The target is formylmethanofuran dehydrogenase subunit E from Chthonomonas.

Target sequence: MNTRLLPTLVTALLCGGLVSKPLPMQAETPQEWVALGQRVHGAFGSYIALGIRIGLDALQRLHAQRTEVKVTYQSGPKAPCPCVADGIMLATIATPGRGTLRVMAAPSSQPVFGIATITDMKTEQTLRYVIPASAQAFLDRCNQYSPIKRYWAVMKADPSSLYRVTLLRPTKSTKTAPPKSHPLAHAQVQPSR

Starting binder: NEELEEEFDAFMELFEEMDRNPGASPAVRRAVYRRFMKLMDEEDEEAKRRDDDDDDDDRRRRF

Computed backbone of the complex, before any changes:
């Protein structure tokens, strides 16, 4: 069976009856992402596409807008560069000049491709993205494709093959200051009992 | 070739529609992606048989 006919059939099945409006703030097109990566990073590599995907996912999970997060990125020991961080910068507008993007000079000792820590500056909620070492071979293969196809190969891959995301506990949250409501203050606060 | 370009265009439209309508099941998303990647691999294998890799500046990416 020639694989070239299946996309048309799947298009007909998936397009049936579903039209939704874009979000009020329009996302960049694939062509726009490619152009941004080329201008800012010098090429639209698969590491840039992955960084864009992680940054957008973080904004969605945090319900945060661009400029509202800070990012720390650390390469794993075998990554050729921390280039994923530039993709996260494009998606989130966390930047060195704003003081909201930090790329650690020392690689992680963990056997991973990279680690991104993304914190909502308003809520202090923090997401940690761990990119498995196995993602490198896939990303390097994607660099053999043309830029738009590379974009989709990375953006539509199974997310579990590209990263694992966890929500971290805030480090300055309510647990550093147990309520100073002494029993007396607590009793005063509960008059509505 | 023009037929390959049409198939890629159809996939790209499908991916954009999937972004607008994220209700497709995980199984459907995986099946669509596998078909897309199979088409990509077929194109890459054809290009290698033509020895087109002698100029791969863009395809080698820069990360």
């Amino acid at each position: 069976m020639n694989t070239r006919l299946l996309p048309t059939l799947v298009t007909a099945l998936l397009c049936g009856g579903l039209v939704s409006k874009p979000l009020p703030m329009q996302a960049e097109t694939p062509q726009e992402w490619v152009a941004l990566g080329q201008r800012v990073h010098g090429a639209f590599g698969s590491y840039i596409a992955l960084g864009i995907r992680i940054g957008l996912d973080a904004l969605q999970r945090l319900h945060a807008q661009r400029t509202e997060v800070k990012v720390t990125y650390q390469s794993g020991p075998k990554a050729p560069c921390p280039c994923v961080a530039d993709g996260i910068m494009l998606a989130t507008i966390a930047t060195p000049g704003r003081g909201t993007l930090r790329v650690m000079a020392a690689p992680s000792s963990q056997p991973v491709f990279g680690i991104a820590t993304i914190t909502d500056m308003k809520t202090e909620q923090t997401l940690r993205y761990v990119i498995p070492a196995s993602a490198q071979a896939f990303l390097d293969r994607c660099n053999q494709y043309s830029p738009i196809k590379r974009y989709w190969a990375v953006m539509k891959a199974d997310p579990s093959s590209l990263y694992r995301v966890t929500l971290l506990r805030p480090t300055k949250s309510t647990k550093t200051a147990p309520p100073k409501s002494h029993p007396l203050a607590h009793a005063q606060v509960q008059p509505s009992r | 070739n023009e037929e390959l370009e049409e198939e890629f265009d159809a996939f790209m439209e499908l991916f954009e529609e999937m972004d607008r309508n994220p209700g497709a099941s995980p199984a459907v998303r995986r099946a669509v992606y596998r078909r897309f990647m199979k088409l990509m691999d077929e194109e890459d294998e054809e290009a290698k048989r033509r020895d087109d890799d002698d100029d791969d500046d863009d395809r080698r990416r820069r990360f």

Every structure and outcome here comes from a prediction model, and no binding was measured.

The first design makes the binder swaps Y33W+F63Q. Y33 rests on the target's A153, K156 and A157 and hydrogen-bonds to the A153 backbone, while F63, at the tail's end, lies against target Y47, P80, C81 and C83. Predicted binding is much weaker than for the starting binder. W33 reaches target F138 but loses A153, Q63 finds no steady partner, and the binder shifts. Either the bulkier ring or the polar tail residue could be responsible.

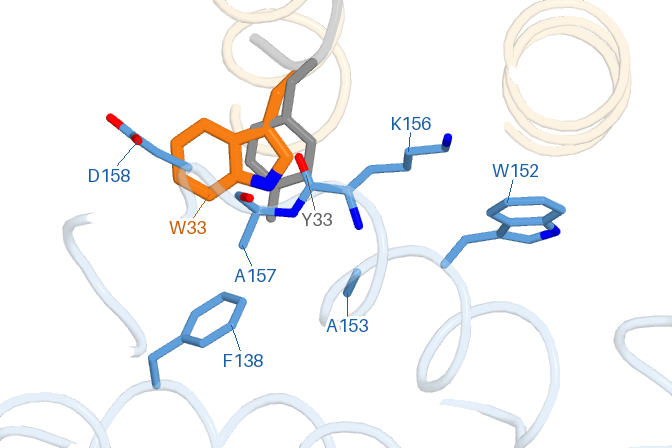
Y33W, old side chain gray and new orange, with target F138, W152, A153, K156 and A157 in blue. Dashes in these pictures mark polar contacts in a single prediction; the discussion ignores those that don't recur across predictions.

E7I+F11W, also made on the starting binder, changes its first helix, where E7 forms a salt bridge with target R4 and F11 touches target P7. This design is predicted to bind worse. I7 and W11 settle on target T3 and L6, and the binder's F15 and E16 leave target W152. The new hydrophobic contacts may not repay the lost charge pair and aromatic surface.

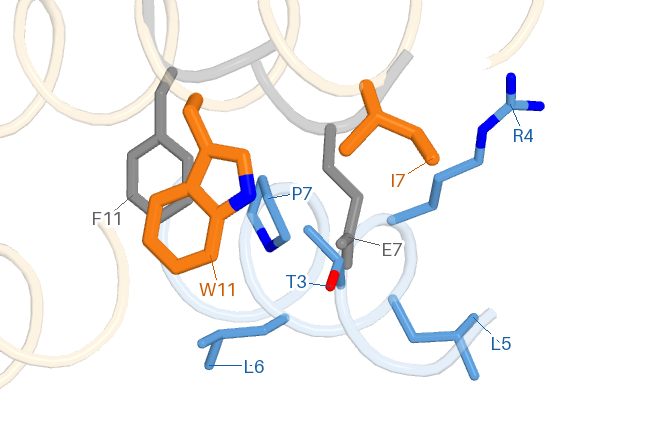
E7I and F11W near target T3, R4, L6 and P7.

In F8L+R59Y, the outgoing binder residues lean on target K149 and Q144, respectively. By the model, the design is less likely to bind. Neither replacement holds a steady contact, and the first helix again loses contacts with target W152. Leucine may cover the lysine's hydrocarbon stem less well than a flat ring does.

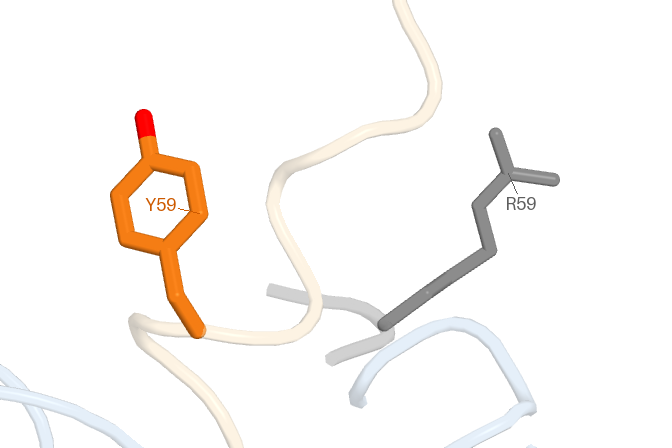
R59Y, with the old binder overlaid on the new pose and no target residue near enough to draw.

F11L+A47R replaces the binder ring that touches target P7 and a second-helix alanine with no steady target contact. Predicted binding is stronger, and this becomes the best design so far. R47 hydrogen-bonds to target Q144, and the binder's D44 gains a salt bridge with target R141. L11 has no steady partner, and contacts with target R4 fall away as the binder moves. Arginine's reach plausibly helps secure the second helix, though the swaps are not tested separately.

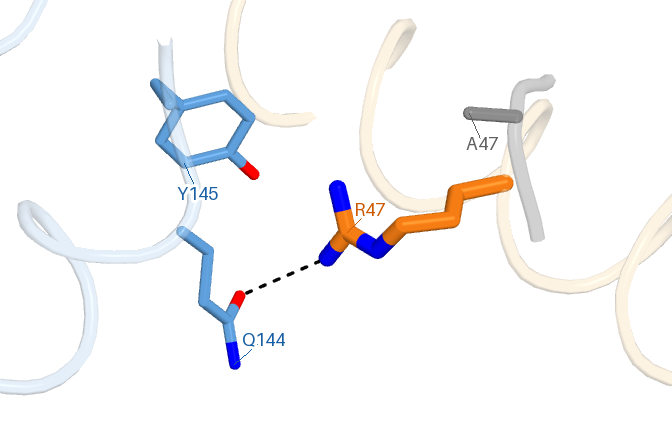
A47R beside target Q144 and Y145.

On that background comes F8Y+E16A, at binder positions touching target K149 and W152, respectively. The result is superior by the score and is carried forward as the best design so far. Both new residues keep those partners, while the binder's M37 gains target F138 and its M40 gains target R141 and A153. Tyrosine preserves the ring, and alanine favors a helix and removes a charge beside tryptophan, so either could improve the seating.

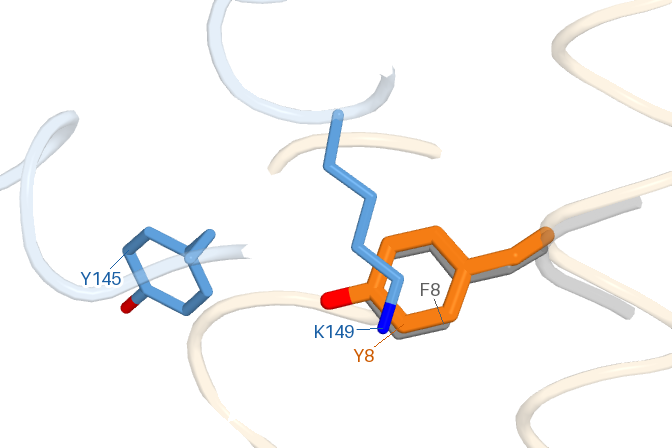
F8Y with target Y145 and K149.

E5M+Y8S alters binder residues that share target K149, E5 through a salt bridge and Y8 through its ring. The design is predicted to bind worse than the best so far. M5 makes no steady contact, and S8 only grazes the lysine. Losing both the countercharge and the cover for its stem is a likely explanation.

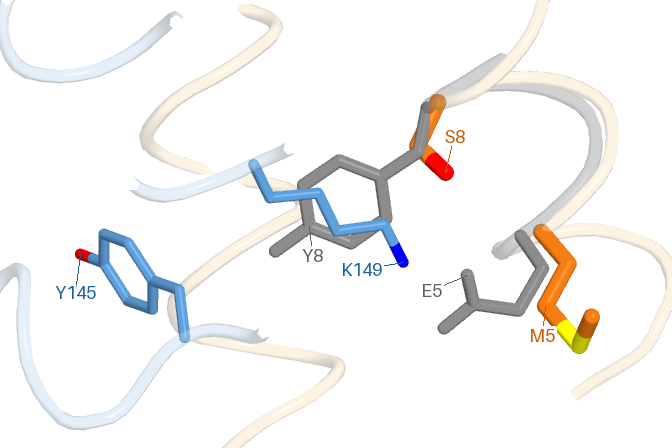
Y8S and E5M near target Y145 and K149.

R20I+Y33W pairs a change at binder R20, which just brushes target P24, with another at the tyrosine on target A153, K156 and A157. Binding is predicted to be far weaker. I20 has no steady partner. W33 keeps the hydrogen bond to A153 this time, but trades close packing there for target F138, and binder M12 leaves target I148 and K149. Both designs containing W33 fare badly, suggesting that the larger ring unseats the helices.

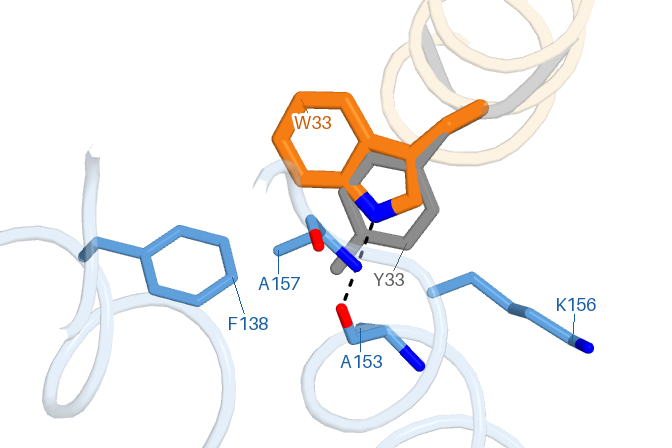
Y33W with target F138, A153, K156 and A157, the old binder overlaid on the new pose.

Next is M12Q+R47K. The binder's M12 spans target I148, K149 and W152, and its R47 hydrogen-bonds to the backbone of target Q144. The model rates this design much less likely to bind. K47 preserves the hydrogen bond, but Q12 retains only W152, and the tail loses some of its contacts. Suspicion falls mainly on the polar amide, which seems a poor substitute for methionine on a largely hydrophobic patch.

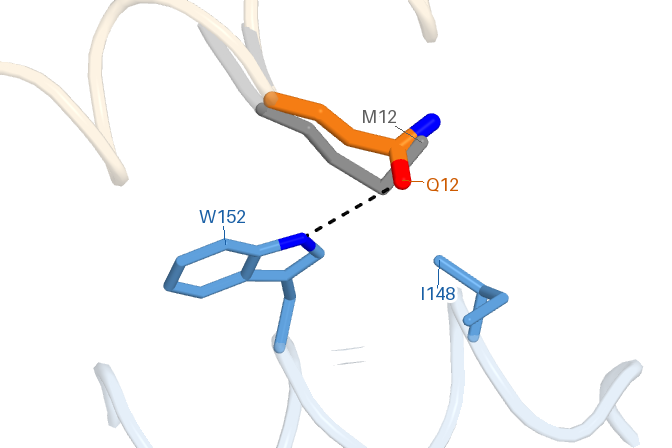
M12Q with target I148 and W152, the old binder overlaid on the new pose.

F36I+D41N concerns the second helix, where binder F36 sits on target K149 and A153 and binder D41 pairs with target R141. By the score, it is inferior to the best design so far. I36 contacts target W152 instead, and N41 scarcely reaches target Y145. A neutral amide cannot keep the salt bridge, and a branched side chain probably fills the ring's space differently.

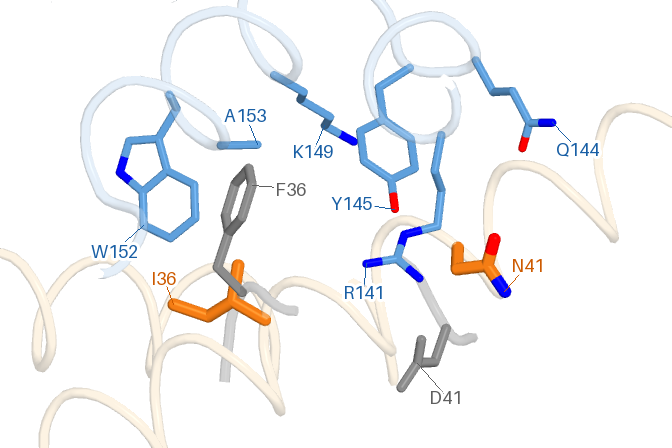
F36I and D41N with target R141, Y145, K149, W152 and A153.

F15E+M40D puts an acid in each binder helix. F15 lies on target W152 and K156, and M40 on target R141, Y145 and A153. Predicted binding is far weaker, and the model cannot place the binder with confidence. There are no reliable new contacts to read, but both sites may need hydrophobic bulk despite the positive charges nearby.

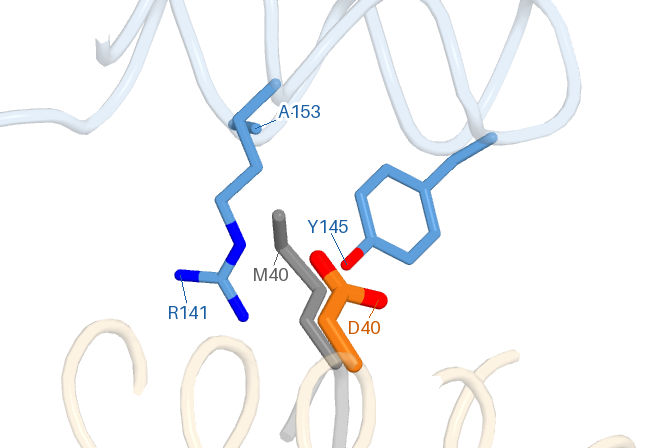
M40D with target R141, Y145 and A153, the variant overlaid on the earlier design's pose.

M12I+M40Q replaces the binder methionines centered on target I148 and Y145, respectively. This design is predicted to bind much worse. I12 keeps only target W152, and Q40 only Y145. Since isoleucine is also hydrophobic, position 12 may depend on methionine's length and flexibility, although Q40 could account for the loss.

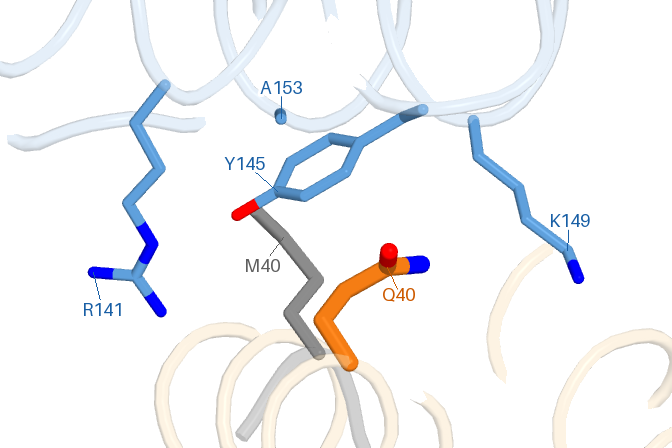
M40Q with target R141, Y145, K149 and A153.

Y33V+F36Y changes the binder rings that meet at target A153, with Y33 extending toward K156 and A157 and F36 toward K149. The design is far inferior by the score. Y36 adds a hydrogen bond to the target's K149 backbone, but V33 touches only target K156, and binder E5 and M12 lose contacts. Together with the tryptophan variants, this suggests that position 33 needs a side chain of tyrosine's size and shape.

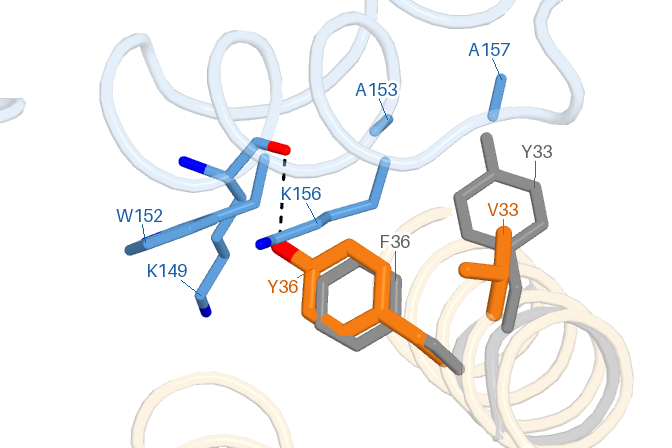
Y33V and F36Y with target K149, W152, A153, K156 and A157, the old binder overlaid on the new pose.

In Y8E+M12E, both outgoing binder residues touch target K149, and M12 also covers target I148 and W152. Predicted binding is weaker. Each glutamate forms a salt bridge with K149, but the binder's E5 loses its own and position 12 leaves I148. The acids may simply compete for the same lysine while giving up hydrophobic contact.

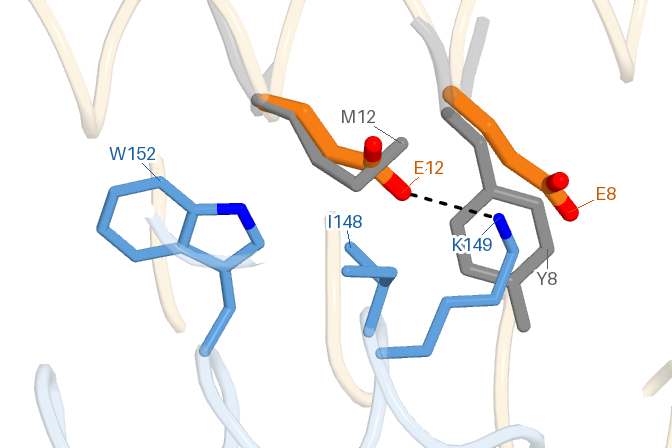
M12E and Y8E with target I148, K149 and W152, the old binder overlaid on the new pose.

D44W+F63L replaces binder D44, which engages target R141 and Y145, and the terminal ring on target Y47, P80, C81 and C83. Predicted binding is about the same, so the best design so far is retained. W44 rests on target Q144, and L63 has no steady contact. The contacts do not explain this tolerance. Unless the swaps offset each other, neither original residue seems essential, which also points toward W33 as the cause of the first design's decline.

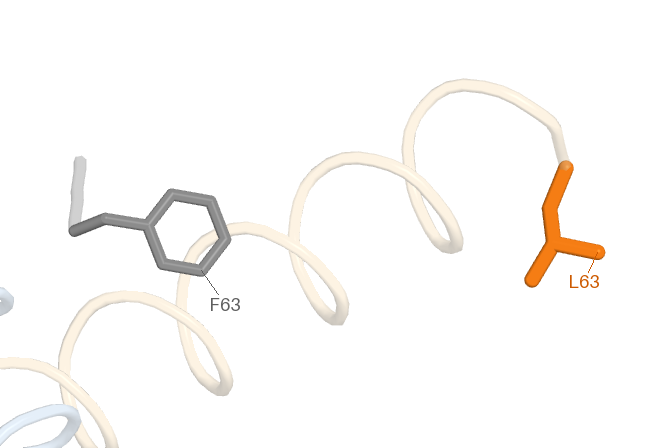
F63L, with the old binder overlaid on the new pose and no target residue near enough to draw.

E5D+F15I shortens the binder acid paired with target K149 and replaces the ring on target W152 and K156. By the model, binding is much less likely, and no dependable pose emerges. Aspartate may fall short of the lysine, but both designs lacking F15 lose a confident placement, hinting that its flat aromatic face matters.

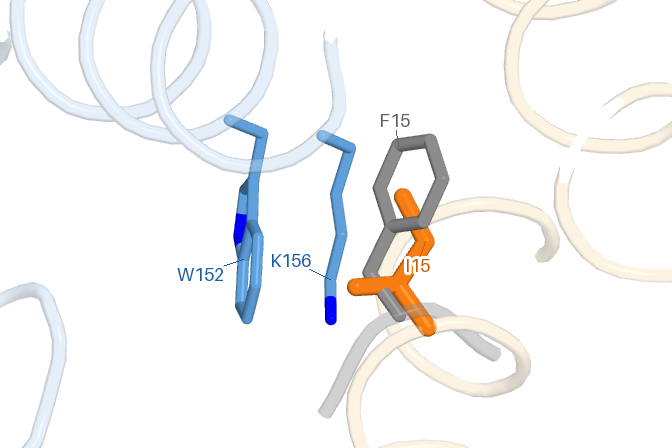
F15I with target W152 and K156, the variant overlaid on the earlier design's pose.

The best design overall carries F8Y+F11L+E16A+A47R. It is predicted to bind far better than the starting binder, with a confidently modelled interface.

Final binder: NEELEEEYDALMELFAEMDRNPGASPAVRRAVYRRFMKLMDEEDEERKRRDDDDDDDDRRRRF

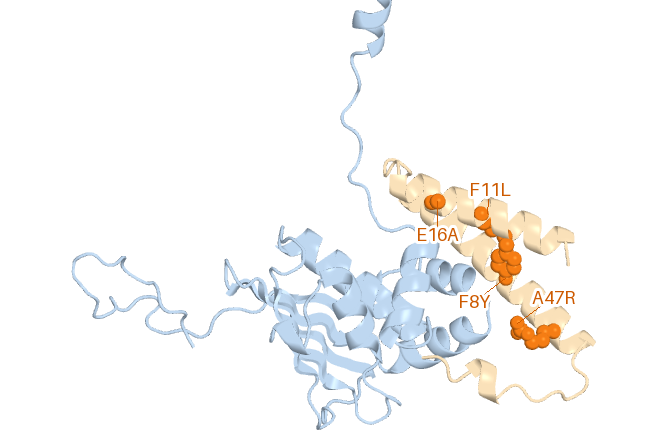
The final complex, target pale blue and binder pale orange, with side chains that differ from the start as orange spheres.

The predictions favor a binder whose helices cover the target's surface from F138 to A157, especially Y145, K149, W152 and A153. Because swaps come in pairs, each positional preference is an inference. On the binder, the model favors rings at 8 against target K149, at 15 against W152 and K156, and at 36 against K149 and A153. It also favors tyrosine at 33, bonded to the target's A153 backbone, and flexible methionines at 12 and 40.

Around this core, the favored design pairs binder E5 with target K149 and binder D41 with target R141, and extends binder R47 to the target's Q144 backbone. Binder positions 44 and 63 appear more forgiving, and contacts with the target's N-terminal residues appear dispensable. The predictions argue against enlarging or shrinking binder Y33, replacing core rings with branched side chains, or trading hydrophobic packing for acids and amides, even where a new salt bridge can form.